User: Which surface does this 63-residue minibinder cover? Its target is an alpha-D-phosphohexomutase alpha/beta/alpha domain-containing protein from a Candidatus Lokiarchaeota archaeon.

Target: MFPYFNKTRDGIFAAVKIIEILVKSGKKISDLVAQLPRYFSRRERVRIKNKNISLIIELVKKELINEGENVEQIDQDLRFGKGKEWFVLIHPSNTEPIIRVISEAKRESLARVHCEVTTKLIKLIIKGM

Starting binder: FHEFFKGLSQKQKRRVLKATKNILLALLEIVEERMKGESKKAREAVEDFIVKIGLKIADEILN

Co-folded model of the target and the binder:
């Protein structure tokens, strides 16, 4: 799920587009980077201590749906968002006792709010278990 | 202020957190509308201030 979220493809497109623009225009690289689509990213981690990850994900999904989010679940990952404006990915680590919260948005403030508030929600749910 | 949040149930804390999120999102929309003609730097400074205050309030909910 996460690898095909267009990050790698957008990176390849950006590289090809920069080369094309350099050949045609002679502009500086900094000017060309500013023409690429910009999304801002925020990441946080939540320790699960010794709690059951599947139960955590179930409770978090239920609360997000209750808040009105359209939550997609694949395995234990949860994803929700609003079109091209922003999304949040909740991703349990396979190797550490943590849940990663990743947000991307067209504005840095929007990514920060969604990431931080989602992280706080997960912490509240874990505390209440 | 934080004494108020210490007495809240888990359900009440989640309710307050949701309300905080909605207020922040609404304020960011207003900033986008009202500062459309302003520099990116000026808009980001206002947004940073709003988000900082709102997240500080949310932190009090967790404690």
């Amino acid at each position: 799920m996460f690898p095909y979220f267009n990050k790698t493809r957008d990176g390849i497109f950006a590289a090809v587009k920069i080369i094309e623009i350099l050949v045609k225009s002679g502009k500086k690289i900094s000017d060309l980077v500013a023409q690429l689509p910009r999304y801002f990213s925020r990441r946080e981690r939540v320790r699960i201590k010794n709690k059951n990850i599947s139960l955590i994900i179930e409770l978090v999904k239920k609360e997000l749906i209750n808040e009105g989010e359209n939550v997609e679940q694949i395995d234990q990952d949860l994803r929700f968002g609003k079109g091209k404006e922003w999304f949040v990915l909740i991703h349990p680590s396979n190797t550490e006792p943590i849940i990663r919260v990743i947000s991307e948005a067209k504005r840095e403030s929007l990514a920060r709010v969604h990431c931080e508030v989602t992280t706080k929600l997960i912490k509240l749910i874990i505390k209440g278990m | 202020f934080h004494e108020f949040f210490k007495g809240l149930s888990q359900k009440q804390k989640r309710r307050v957190l949701k309300a905080t999120k909605n207020i922040l999102l609404a304020l960011l929309e207003i900033v986008e509308e009202r500062m459309k003609g302003e520099s990116k730097k000026a808009r980001e400074a206002v947004e940073d201030f709003i988000v900082k205050i709102g997240l500080k309030i949310a932190d009090e909910i967790l404690n």

Advisor: The binder's two helices cover a mostly helical surface, where target V113, V117, L121 and L124 form a nonpolar stripe. Acidic target E63, E67 and E69 flank one side, and basic R107, R112 and K120 also border it. All structures and effects here are predictions from models, untested by experiment.

User: What does R34K+L62E do?

Advisor: It is predicted to be harmless but no better, so the start remains the running best. Position 34 has no steady target contact either way. On helix 2, E62 gains a salt bridge to target K127 but trades leucine's packing on target L124 for K123, changes that may cancel.

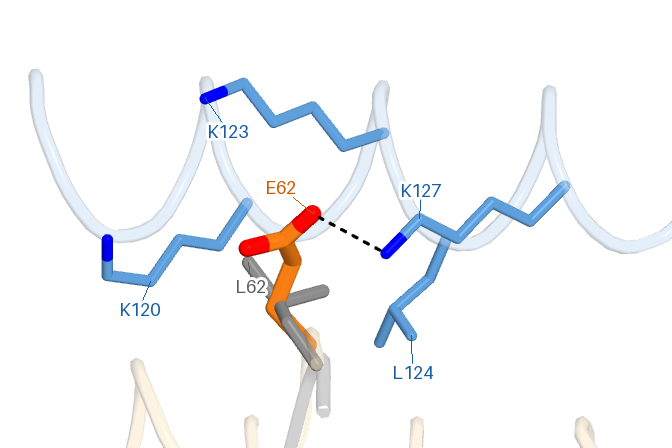
L62E beside target K120, K123, L124 and K127, with the old side chain gray, the new orange and target residues blue. Here and below, any dashes link polar atoms that lie close in one sampled model; the text follows the consensus of the predictions, so the two can differ.

User: And Q10N+K52D?

Advisor: Predicted affinity rises, making this mutant the running best. On helix 1, N10 keeps glutamine's hydrogen bond to the backbone of target L124. K52 only grazes target R112, whereas D52 forms a salt bridge with it. That charge match plausibly helps, though neither mutation is tried alone.

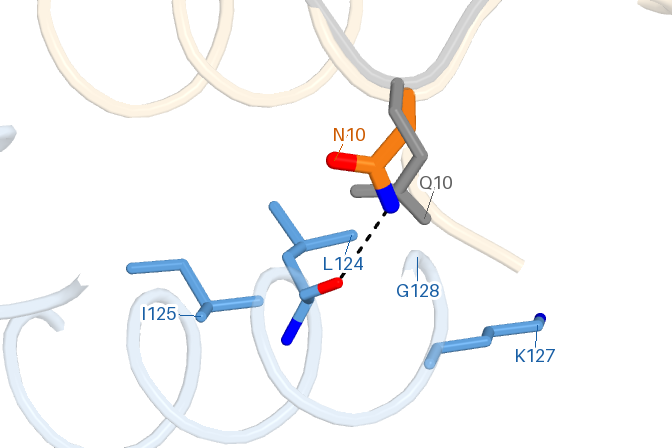
Q10N near target L124 and G128.

User: How does L17P+K21R fare on that background?

Advisor: It ranks far lower. L17 packs against target V117, K120 and L121, while proline retains only L121 and probably distorts helix 1. R21 exchanges lysine's salt bridges to target E67 and E69 for hydrogen bonds to target H114 and T118.

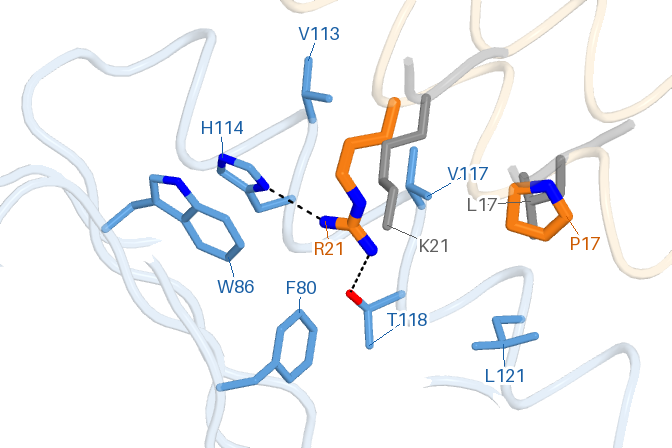
L17P+K21R with target H114, V117, T118 and L121.

User: What about V51W+D52E?

Advisor: Predicted affinity falls sharply. The mutant cannot be placed reliably on the target, so its contacts are unknown. V51 sits against target R112 and V113, where tryptophan may be too bulky, and the longer E52 might disturb the salt bridge to that arginine.

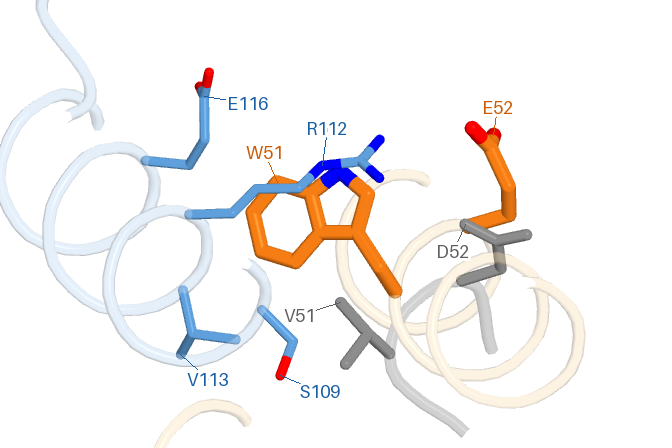
V51W+D52E near target R112 and V113.

User: What happens with L28F+K40D?

Advisor: It underperforms in silico. D40 removes a positive charge near target R38, and F28 adds packing on target L110 and V113. However, target R107 loses both its hydrogen bond to the backbone at binder position 28 and its packing with binder E32, which may outweigh those gains.

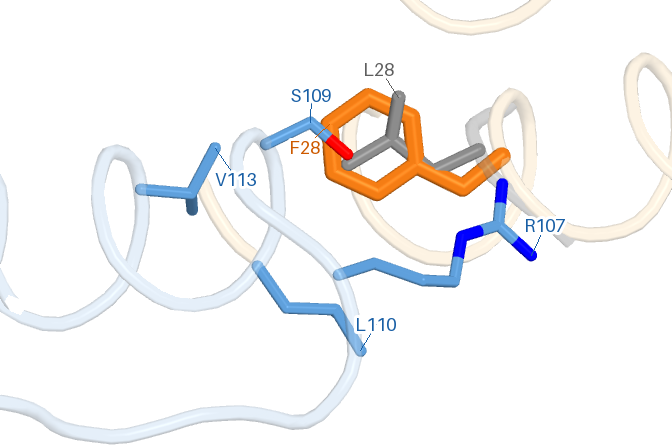
L28F among target R107, S109, L110 and V113.

User: And N10P+E32A?

Advisor: The pair is predicted to be harmful. Proline cannot donate asparagine's hydrogen bond to target L124, and alanine gives up glutamate's salt bridge and packing with target R107. Either loss could loosen an end of helix 1.

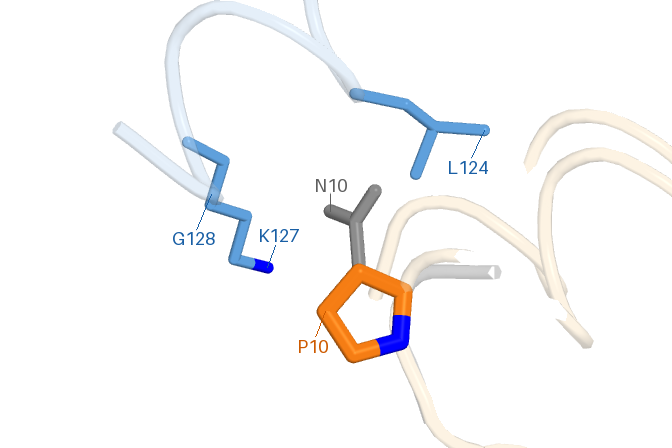
N10P near target L124, K127 and G128.

User: How about L25R+D48R?

Advisor: It ranks about level, and the running best stands. R25 replaces leucine's packing on target H114 with a hydrogen bond and adds a salt bridge to target E69. Position 48 only brushes target R112 either way. Binder L62 loses packing on target K120 and L124, perhaps offsetting the gains.

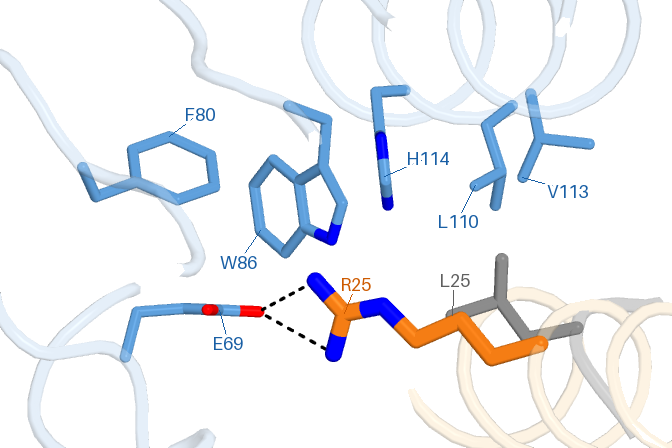
L25R with target E69, W86 and H114.

User: What does R14F+D52Q do?

Advisor: It is expected to reduce affinity. F14 keeps arginine's packing partners and adds target I125, but cannot form its salt bridge to target E63. Neutral Q52 likewise loses the bridge to target R112. Extra nonpolar contact apparently does not make up for these charge pairs.

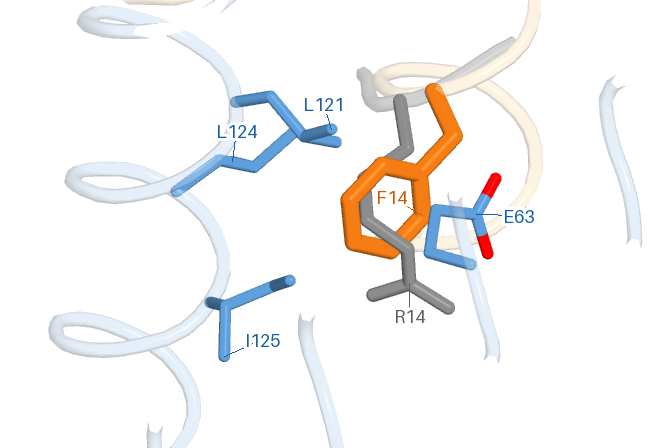
R14F beside target E63, L121, L124 and I125.

User: And L17G+L25G?

Advisor: This mutant underperforms badly in silico, and no dependable bound arrangement emerges. Glycines remove the side chains that cover target H114, V117, K120 and L121, and their flexibility probably destabilizes helix 1 too.

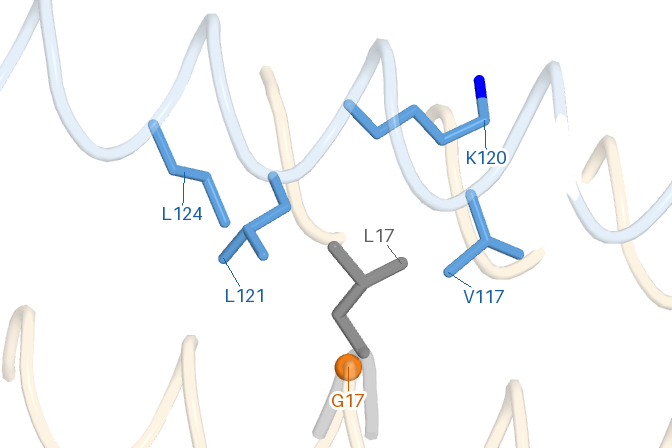
L17G laid onto the earlier design's pose, near target V117, K120 and L121.

User: What about N10H+L24N?

Advisor: Predicted affinity falls steeply. H10 keeps the hydrogen bond to target L124 and adds packing, while N24 all but loses leucine's contact with target V113. A polar amide facing the nonpolar stripe is the likelier cause, though the pairing leaves that open.

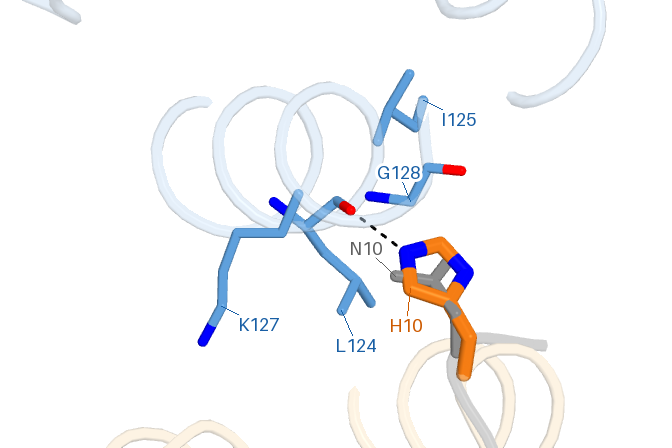
N10H beside target L124 and G128.

User: How does D59E+L62F compare?

Advisor: It ranks lower. E59 preserves the salt bridge to target K120, and F62 rests on target K120 and L124 just as leucine does. The contacts do not explain the drop.

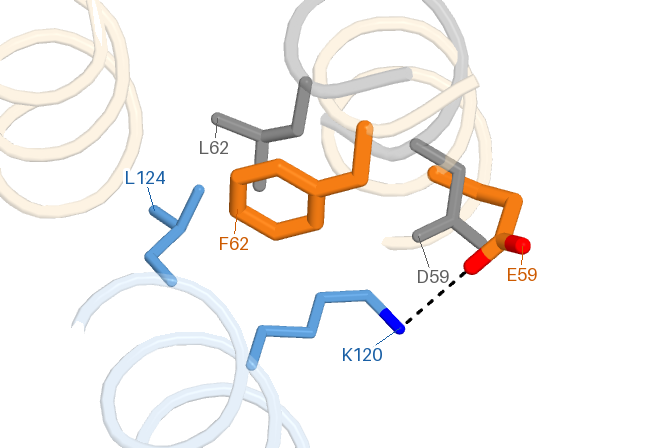
D59E+L62F with target K120 and L124.

User: And L24M+K36A?

Advisor: This mutant outperforms the running best in silico and replaces it. M24 lies against target V113 as leucine does, and loop position 36 makes no steady target contact before or after. Binder L62 gains packing on target K123. Flexible methionine may fit the stripe better, but the credit cannot be assigned.

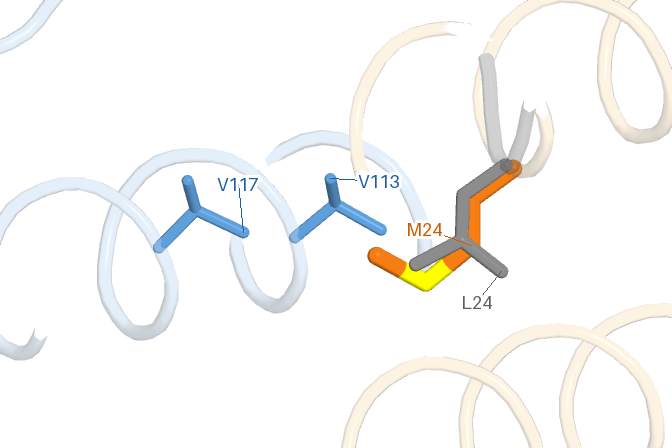
L24M near target V113 and V117.

User: What happens with R14H+L17E?

Advisor: It is predicted to be very harmful. H14 loses arginine's salt bridge to target E63. E17 abandons leucine's packing on target V117, K120 and L121 and brings a negative charge near target E67, probably adding repulsion.

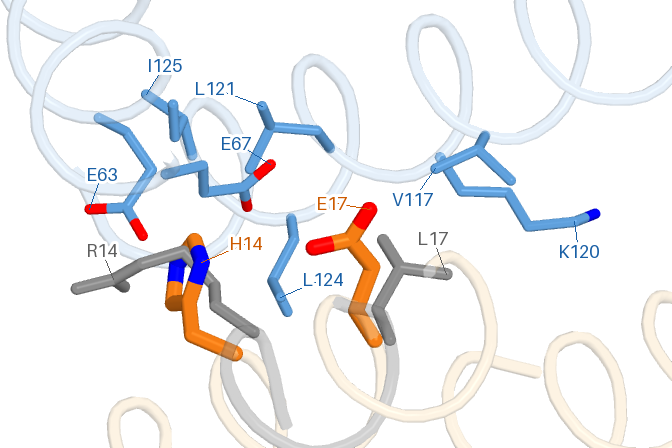
R14H+L17E among target E63, E67, V117 and L121.

User: How about L25M+L28I?

Advisor: Predicted affinity falls. M25 keeps contact with target H114 but loses V113. I28 reaches target L110 but lacks the backbone hydrogen bond to target R107. Both remain nonpolar, so shape may matter at one position or both.

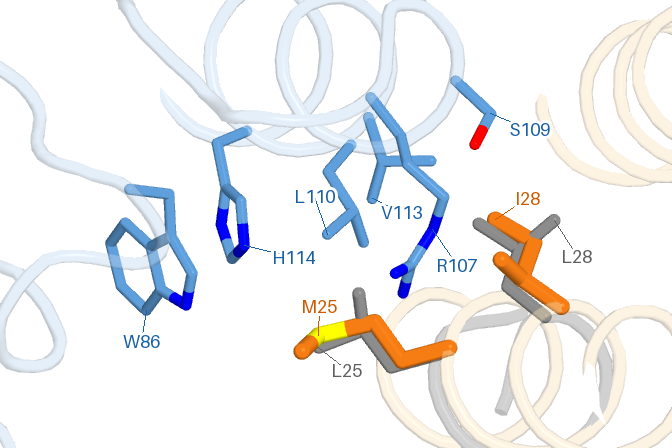
L25M+L28I with target R107, L110, V113 and H114.

User: And K13E+L17F?

Advisor: It ranks far lower, although E13 gains a salt bridge to target K127 and F17 adds target L124 to leucine's partners. Binder R14, L55 and A58 each lose some packing, suggesting that the larger ring may shift its neighbors.

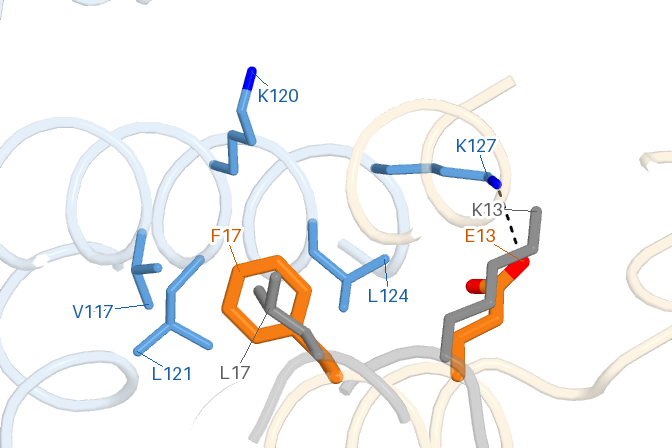
K13E+L17F beside target V117, L121, L124 and K127.

User: What does N10P+A58L do?

Advisor: The pair is expected to reduce affinity. L58 touches target K120 as alanine does, gaining no new partner. P10 again forfeits the hydrogen bond to target L124, a plausible cost in both mutants that carry it.

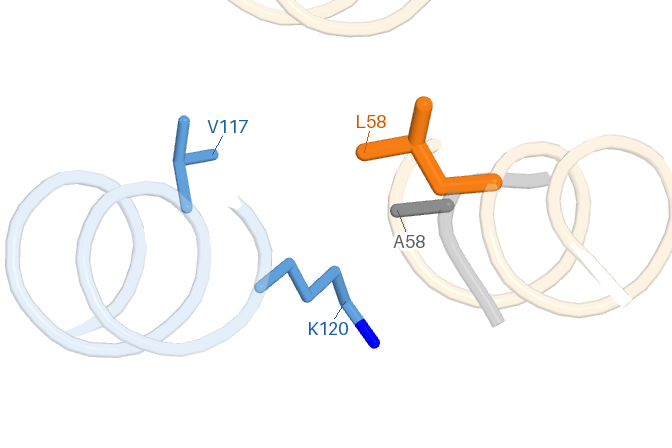
A58L near target V117 and K120.

User: What about V16T+L62E?

Advisor: It is predicted to be helpful and becomes the running best. Neither residue at 16 steadily contacts the target. E62 adds a salt bridge to target K127 while keeping leucine's packing on target K120, K123 and L124, and binder D48 now pairs with target R112. In R34K+L62E, which ranks level, the contact with target L124 is lost, so any benefit may depend on the accompanying mutations.

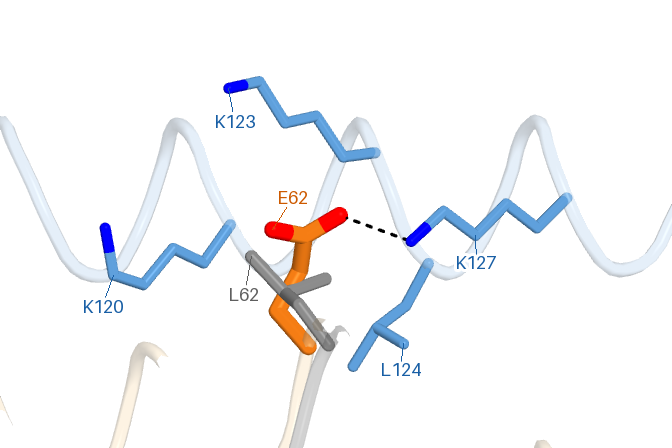
L62E with target K120, K123, L124 and K127.

User: And L28I+E29N?

Advisor: Predicted affinity is about unchanged, so the running best stays. I28 again trades the backbone hydrogen bond to target R107 for packing on target L110, and binder E32 loses its salt bridge. Position 29 hardly reaches the target either way. Those links to target R107 appear dispensable here.

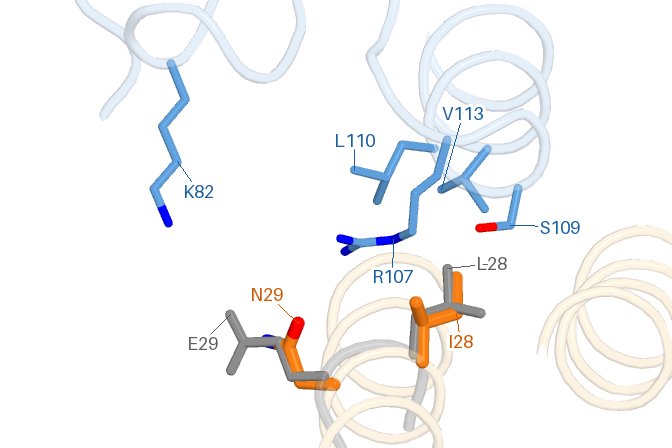
L28I+E29N near target K82, R107 and L110.

User: Which design is best overall, and what does this target want?

Advisor: The best carries Q10N+V16T+L24M+K36A+K52D+L62E and ranks far higher than the start, with a confidently predicted interface.

Final binder: FHEFFKGLSNKQKRRTLKATKNIMLALLEIVEERMAGESKKAREAVEDFIVDIGLKIADEIEN

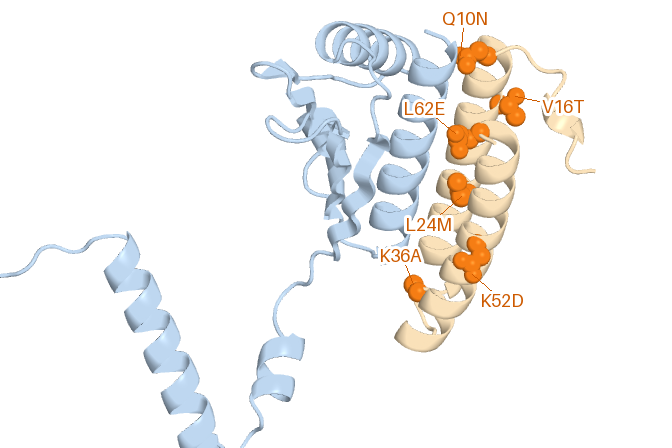
The final complex, with the target pale blue, the binder pale orange and side chains that differ from the start as orange spheres.

Because mutations come in pairs, preferences at single positions are inferences. The predictions favor moderately sized aliphatic side chains along the target's nonpolar stripe: binder L17, M24 and V51. Around them, they favor complementary charges, with binder R14 and K21 facing target E63, E67 and E69, binder D48 and D52 facing target R112, and binder D59 and E62 facing target K120 and K127 respectively. They also favor a hydrogen-bond donor such as asparagine at binder position 10, while 25 and 28 tolerate some substitutions.

In the binder, the predictions argue against proline or glycine at contact positions in helix 1, aromatic bulk at 17 or 51, polar side chains at 17 or 24, and removing the charges at 14 and 52.